# Editing a nanobody against a bacterial SCP2 domain

The target was a bacterial SCP2 domain-containing protein: MYENAKQVFEEKIATKIKTDPSKAKAIGALVVFHITGAQQGDWTLDCSKEPAILAEGGTEGAKVEVTMSEEDFVKLANGGLNPQMAFLGGKLKVKGDMGLAIKLGQILT

The starting binder was a nanobody (VHH) of 120 residues: EVQLVESGGGLVQAGGSLRLSCAASGFTFSIQVMTWYRQAPGKEREWVAAIFPNGTTNYADSVKGRFTISRDNSKNTVYLQMNSLKPEDTAVYYCNVIVVSPDRPSEDYWGQGTQVTVSS

Predicted structure:
């Protein structure tokens, strides 16, 4: 299972956008992740491109921004946290297009 | 079979109100997030509002304070109350659900849409 956010992005998410590009295509927009904690960092997933582009670092102009602690993000990726319940419980925060954020859950899990 | 059927669209003058309904079947309505989208001619489909099982709501900036999403789990129906309508709100309005199940991949479903036209 995944141990940190970098591993989730570079292994799980990167694999998902290559093997099931339809989920990224359905989002069709720029997404930024703000991962908080001891090893905090931003990540960009640009679903406006085909294929989608994943990059370390933040950017401006995203249609949706997602904020999670690294611990919760890793739990979510490992199947230990449901994305909708994480949002309702305040562990996953969304700025911007909530409809796209819901679809993003299909990539993260 | 999952079905989403929108209704309540029509022609209304600017400043007026409409209430849209979406009748849902073929899935466990009470545990799913329900959403509304809209698509104006020549434009991309855009998200409008979402309502979660616990009643929490979220809105696009363009409709905050004017639109209200609600649900009635006893009728498997989600509503969109649209007040202070503007010509810019003219669009086909779509109901949407991503059906999440623990034993299979999540699936995305759309209704046929209902036309809302706001005249000056």
């Amino acid at each position: 299972m995944y141990e940190n956010a970098k591993q989730v992005f570079e292994e799980k998410i990167a694999t998902k956008i290559k093997t099931d590009p339809s989920k990224a295509k359905a989002i069709g927009a720029l997404v930024v992740f703000h991962i908080t904690g001891a090893q905090q960092g931003d990540w960009t997933l640009d679903c406006s491109k085909e294929p989608a582009i994943l990059a370390e670092g933040g950017t401006e102009g995203a249609k949706v921004e997602v904020t999670m602690s690294e611990e919760d993000f890793v739990k979510l990726a490992n199947g230990g946290l449901n994305p909708q319940m994480a949002f309702l419980g305040g562990k996953l925060k969304v700025k911007g297009d909530m409809g796209l954020a819901i679809k993003l859950g299909q990539i993260l899990t | 079979e999952v079905q989403l059927v929108e209704s309540g669209g029509g022609l209304v003058q600017a400043g007026g109100s409409l209430r849209l309904s979406c009748a849902a079947s073929g899935f466990t309505f009470s545990i799913q997030v329900m959403t509304w989208y809209r698509q104006a001619p020549g434009k991309e489909r855009e998200w409008v509002a979402a309502i979660f099982p616990n009643g929490t709501t979220n809105y696009a900036d363009s409709v905050k304070g004017r639109f209200t999403i609600s649900r009635d789990n006893s009728k498997n129906t989600v509503y969109l109350q649209m007040n202070s309508l503007k010509p810019e709100d003219t669009a086909v309005y779509y109901c949407n659900v991503i059906v999440v199940s623990p034993d299979r991949p999540s699936e995305d479903y759309w209704g046929q849409g209902t036309q809302v036209t706001v005249s000056s």

All structures and binding outcomes were computed by a predictive model, and none was measured in the lab. Numbering is sequential along each chain and follows no antibody scheme.

The site was mostly helical. The target offered hydrophobic side chains at F87, L88, M98 and I102, alongside polar Q84 and Q106 and charged D97 and K103. In the binder's CDR2, F52 lay against target F87 and L88, N54 against L88, and N58 against M98. In CDR3, I98 touched target I102, K103 and Q106, S106 made a backbone hydrogen bond to target Q106, and D108 formed a salt bridge with target K103. V33 of CDR1 met target Q84, while framework residues Y37, W47 and W110 together covered target D97 to G99 and K103.

Each variant was compared with the parent sequence, meaning the best design up to that point.

1. F52L + T56A was less likely to bind than the starting sequence, by the model. Binder F52 had rested on target F87 and L88, whereas T56 only grazed L88. The variant could not be placed reliably, so its contacts were unknown, but losing the broad aromatic face was a plausible cost.

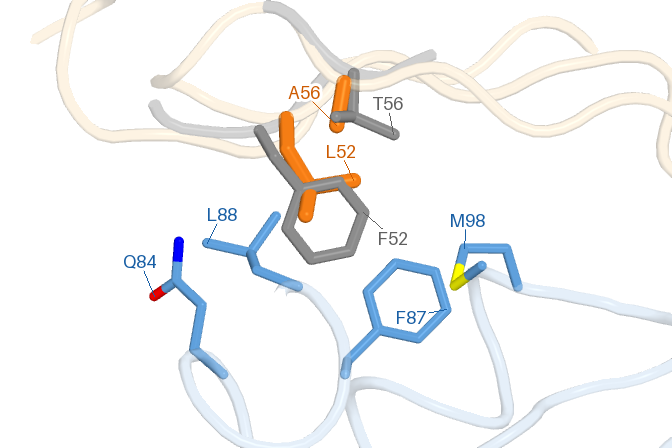
Binder edits F52L + T56A, with old side chains in gray, new ones in orange, and target Q84, F87, L88 and M98 in blue. Dashes in these pictures mark polar contacts in a single prediction; the description keeps to bonds found in a majority of the models.

2. F52L + S106K also lowered the modelled likelihood of binding, and gave no dependable pose. Besides removing the ring, it put a long, positive side chain on the binder residue whose backbone had bonded to target Q106. Either edit could have been responsible.

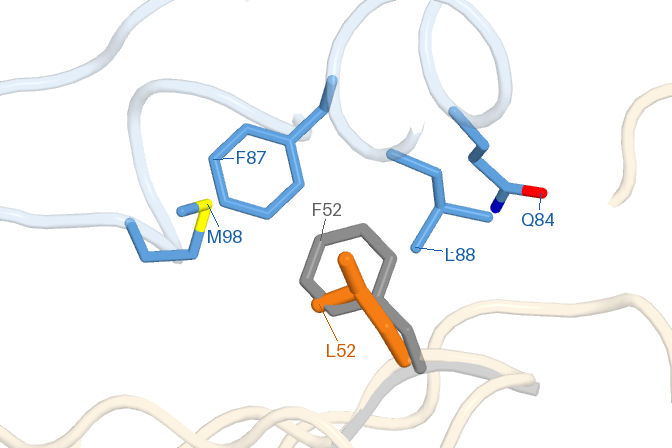
Binder edit F52L beside target Q84, F87, L88 and M98.

3. With F52L + T56I, the model again judged binding less likely, and the pose was uncertain. A larger hydrophobic residue at binder position 56, near target L88, did not rescue the design. Because F52L had now fared poorly with different partners, suspicion fell on the leucine.

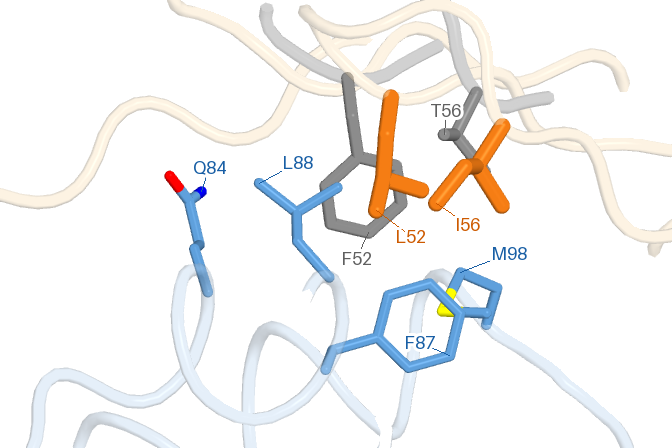
Binder edits F52L + T56I with target Q84, F87, L88 and M98.

4. N54I + I98M was about as likely to bind as the parent sequence, by the model, and was not kept. Binder I54 touched target L88 as asparagine had, while the new methionine held target K103 and Q106 but let go of I102. Elsewhere, binder E44 gained a salt bridge to target K63, and binder N58 left target M98. These gains and losses may have cancelled.

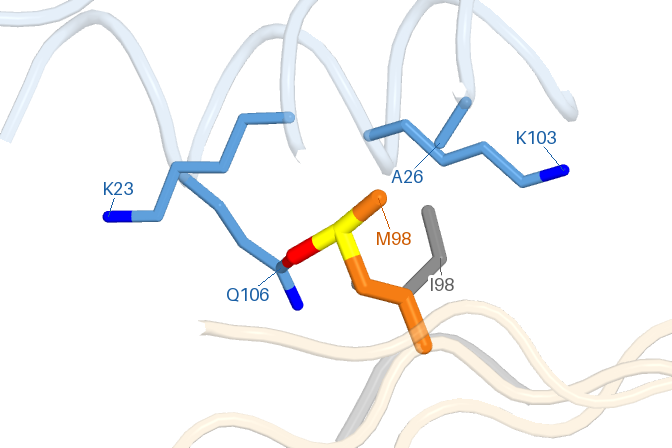
Binder edit I98M with target K23, A26, K103 and Q106, the old binder overlaid on the new pose.

5. F52V + E107N made binding less likely in the prediction. Valine offered much less surface than the ring that had met target F87 and L88, and binder E107 had only brushed target Q106. That pointed tentatively to position 52, although there was no trustworthy pose to inspect.

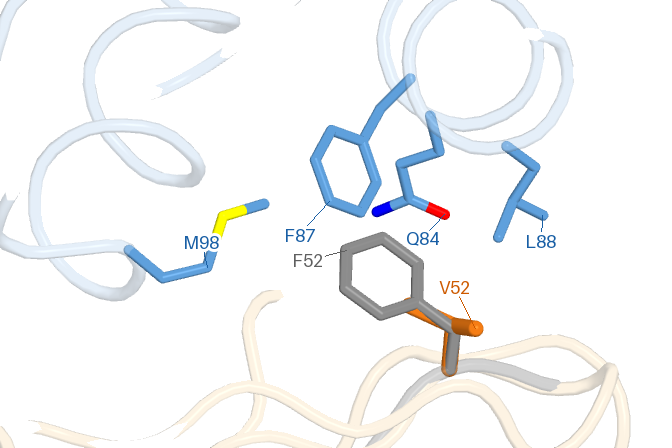
Binder edit F52V, overlaid on the earlier pose, with target Q84, F87, L88 and M98.

6. The model rated F52H + S106R less likely to bind and settled on no clear placement. Histidine kept a ring at binder position 52, but a smaller, more polar one, presumably less suited to target F87 and L88. The effect of the arginine, introduced next to target Q106, could not be separated.

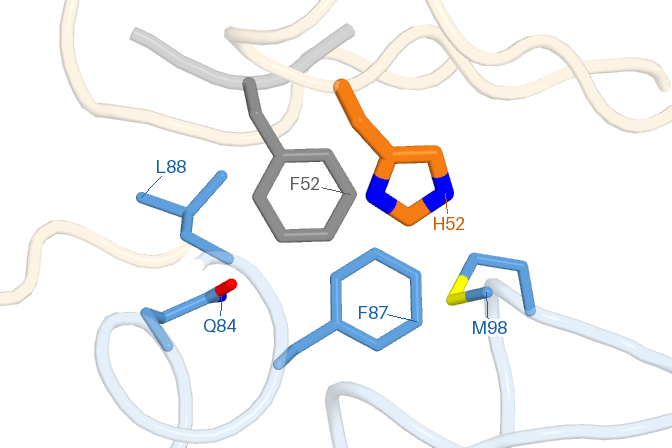
Binder edit F52H near target Q84, F87, L88 and M98.

7. F52Y + I98S was less likely to bind, by the model, and its pose was unresolved. Tyrosine added only a hydroxyl to the binder's ring, but serine removed the hydrocarbon that had met target I102, K103 and Q106. With both CDR2 and CDR3 altered, tyrosine itself could not be ruled out.

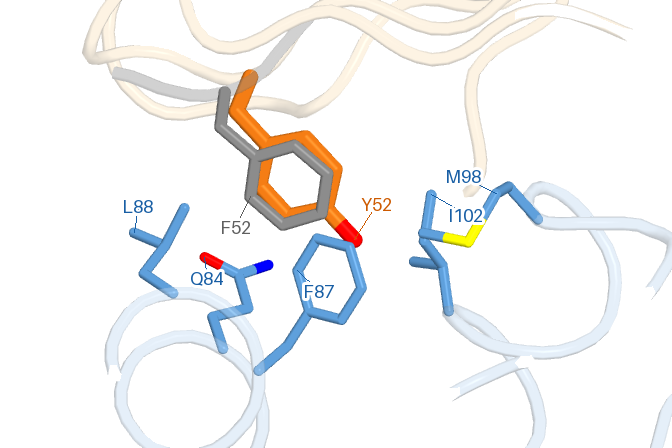
Binder edit F52Y with target Q84, F87, L88, M98 and I102.

8. N54S + S106G left the predicted likelihood of binding essentially unchanged, and the parent sequence stood. Binder S54 still touched target L88, but G106 lost the backbone hydrogen bond to target Q106. Binder W47, A50 and T56 picked up target G96, M98 and L88 respectively, while contacts with target Q84 and G99 lapsed. Neither original side chain seemed essential.

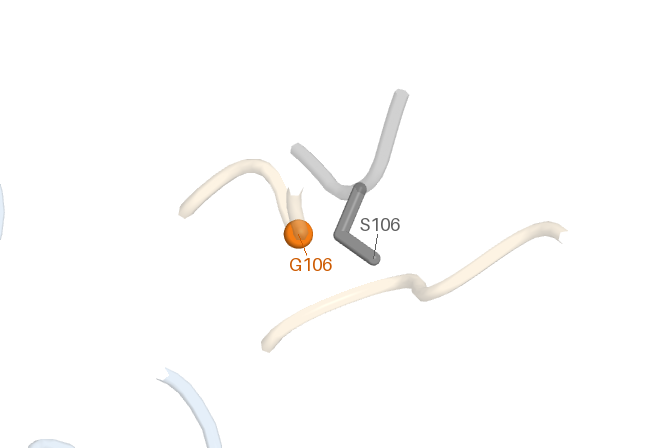
Binder edit S106G, the old binder overlaid on the new pose, with no target residue near enough to draw.

9. For V33D + F52I, binding was predicted to be less likely. Aspartate placed a charge where binder V33 had touched target Q84, and isoleucine replaced the flat ring with a branched chain. Burying a charge and losing aromatic packing could both have been costly, but no reliable pose showed what happened.

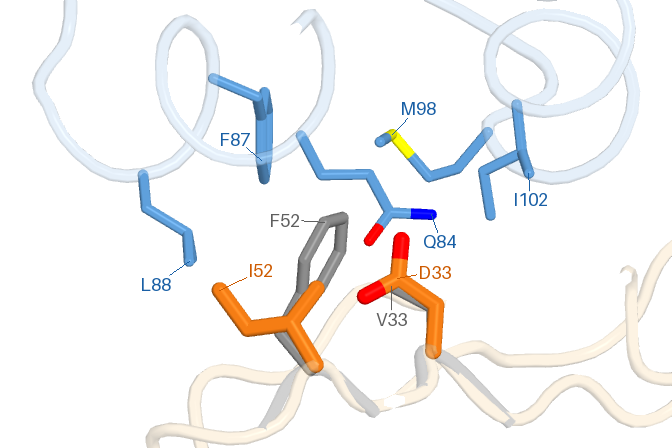
Binder edits V33D + F52I, overlaid on the earlier pose, with target Q84, F87, L88, M98 and I102.

10. N58Q + S106A was far more likely to bind, by the model, and became the parent sequence. Binder Q58, a methylene longer than asparagine, reached target F87 while keeping M98. Binder A106 retained the backbone hydrogen bond to target Q106 and now also nestled against that residue. The pose shifted: binder Y37 moved its hydrogen bond from the backbone of target G99 to D97, and binder E44 paired with target K63, while binder V33 left target Q84 and W47 left G99. Closer packing in both loops may have favored this seating, though neither edit could be credited alone.

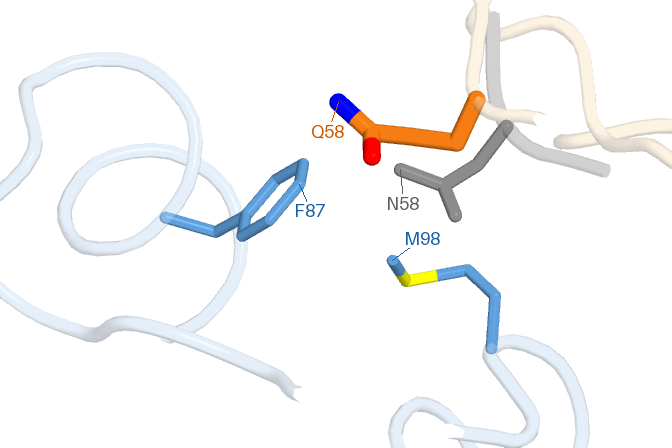
Binder edit N58Q with target F87 and M98.

11. V100W + A106T was less likely to bind than the new parent sequence, according to the model. Binder V100 had only skimmed target I102 and Q106, whereas tryptophan reached target L81, N82, P83 and T109. Binder T106 hydrogen-bonded to target T109 in place of Q106. The pose moved, and binder Y37 lost target D97. The new contacts apparently did not repay those they displaced.

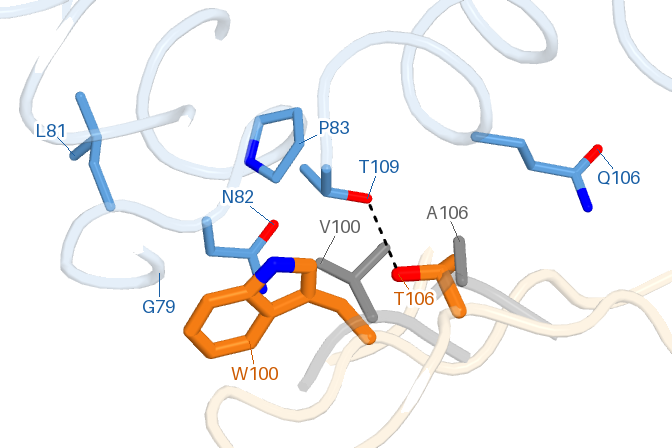
Binder edits V100W + A106T with target L81, N82, P83, Q106 and T109, the old binder overlaid on the new pose.

12. V99I + R104S raised the modelled likelihood of binding, and both edits were carried forward. Binder R104 had scarcely reached target Q106, but S104 made a backbone hydrogen bond to it. Binder position 99 had no lasting target contact before or after. Since the new bond came from the backbone, either edit may have acted by adjusting the shape of CDR3.

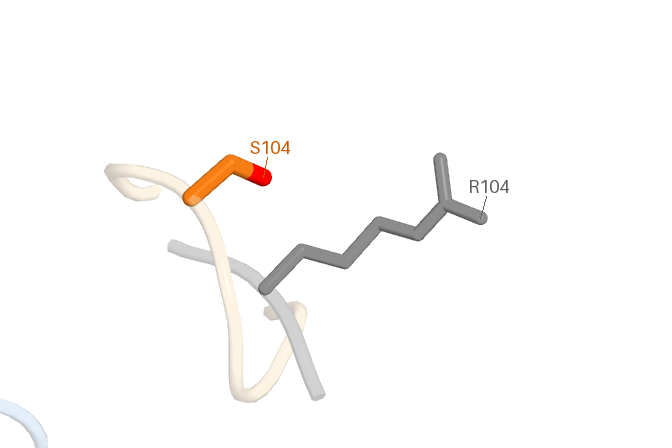
Binder edit R104S, with no target residue close enough to be shown.

13. V33I + F52D was far less likely to bind, by the model. Binder I33 touched target I102, as valine did in the parent sequence. Binder F52, however, had by now spanned target Q84, F87, L88 and M98, and aspartate kept only L88. Its neighbors N54 and T56 also lost target L88. A short, charged side chain facing this hydrophobic patch was the likeliest cause.

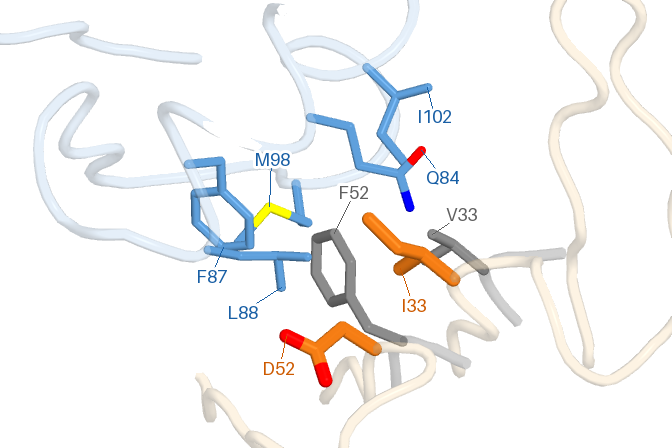
Binder edits V33I + F52D with target Q84, F87, L88, M98 and I102.

14. S101D + S104K made no clear difference to predicted binding and was not adopted. Both binder positions kept their backbone hydrogen bonds to target Q106, and binder P102 gained one to target K23. Main-chain bonding probably explained why such different side chains were tolerated. The lysine also argued against loss of positive charge as the reason for the gain in variant 12.

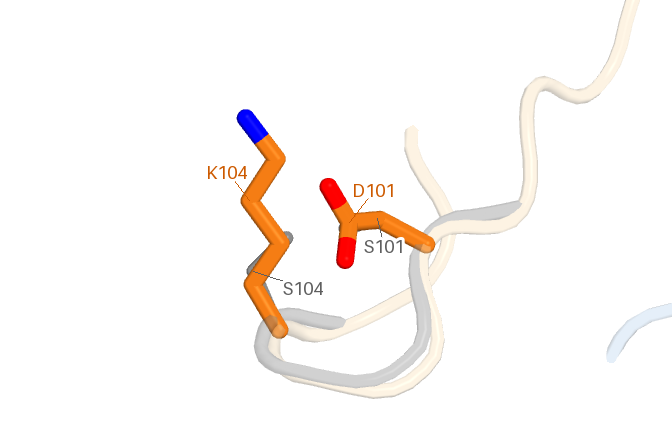
Binder edits S101D + S104K, with no target residue within drawing range.

15. The model found A50V + P102Y less likely to bind. Binder V50 rested on target M98 as alanine had, while Y102 found no stable partner where proline had lightly touched target K23. Binder Q58 gained a hydrogen bond to the backbone of target V94, and binder I98 gained target I102, so the contacts did not explain the decline. Crowding at position 50 or loss of proline's rigidity remained possibilities.

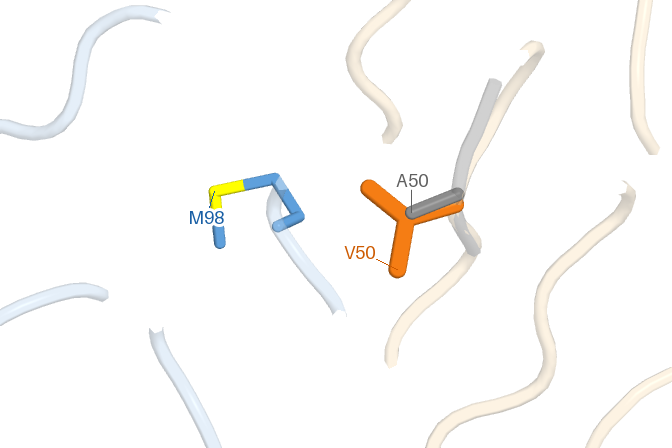
Binder edit A50V next to target M98.

16. S104I + P105Y reduced the likelihood of binding in the model. Binder I104 kept its backbone bond to target Q106, but Y105 lay on target K23, where proline had lain on S22. Binder S101 lost its bond to target Q106 and A106 lost target K103, although binder I98 gained target I102. Replacing the proline may have disturbed the loop's shape.

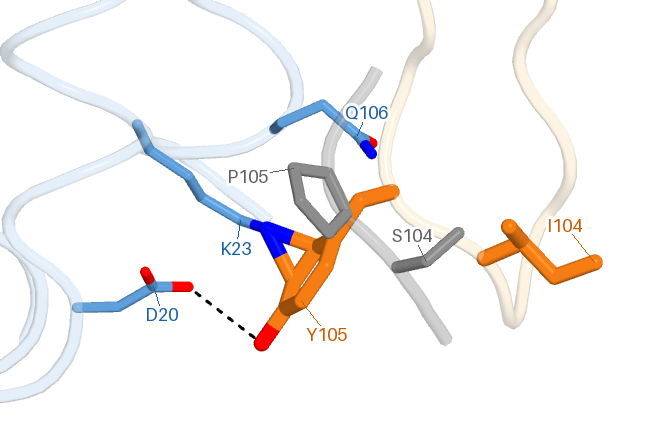
Binder edits S104I + P105Y with target D20, K23 and Q106, the old binder overlaid on the new pose.

17. S104Q + D108W was far less likely to bind, by the model. The salt bridge from binder D108 to target K103 disappeared, and tryptophan instead leaned on target G105 and Q106 and hydrogen-bonded to T109. Binder Q104 lost its hold on the target, and the nanobody took a different pose. Since lysine and isoleucine at position 104 had preserved the backbone bond, D108W was the more probable cause.

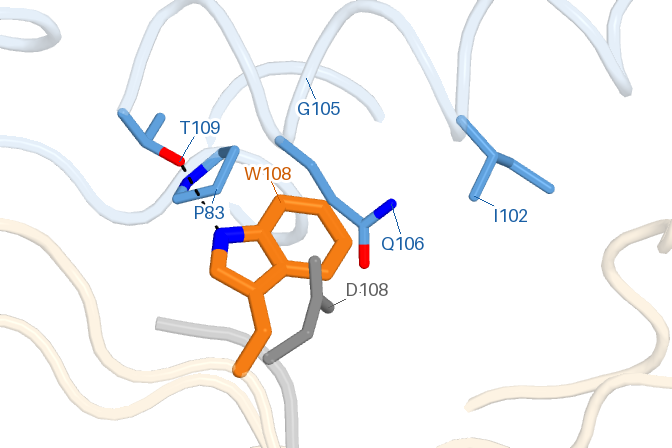
Binder edit D108W with target P83, I102, G105, Q106 and T109, the old binder overlaid on the new pose.

The best design overall was variant 12, carrying N58Q + V99I + R104S + S106A: EVQLVESGGGLVQAGGSLRLSCAASGFTFSIQVMTWYRQAPGKEREWVAAIFPNGTTQYADSVKGRFTISRDNSKNTVYLQMNSLKPEDTAVYYCNVIIVSPDSPAEDYWGQGTQVTVSS

By the model, it was far more likely to bind than the starting nanobody, although its interface was predicted with only moderate confidence.

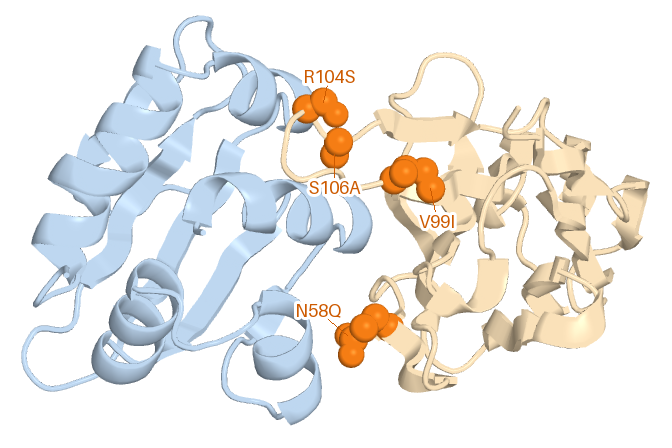
The final complex, with the target in pale blue, the binder in pale orange, and side chains that differ from the start as orange spheres.

The predictions favored a binder that covered the target's hydrophobic patch of F87, L88 and M98, with phenylalanine at binder position 52, the reach of glutamine at 58, and W47 and a small A50 alongside. Every variant lacking F52 fared worse, though each carried a second edit. Binder position 54 was more forgiving.

Around that patch, they favored polar anchors: binder D108 opposite target K103, Y37 bonded to target D97, and E44 paired with target K63. Target Q106 was best held by the CDR3 backbone at positions 101, 104 and 106, with a small alanine at 106 and room for charged side chains at 101 and 104.

Subject to the caution that edits came in pairs, the predictions argued against aliphatic or polar replacements for binder F52, especially aspartate, against exchanging the CDR3 prolines for tyrosine, and against tryptophan at binder 100 or 108, where new contacts came with a displaced pose.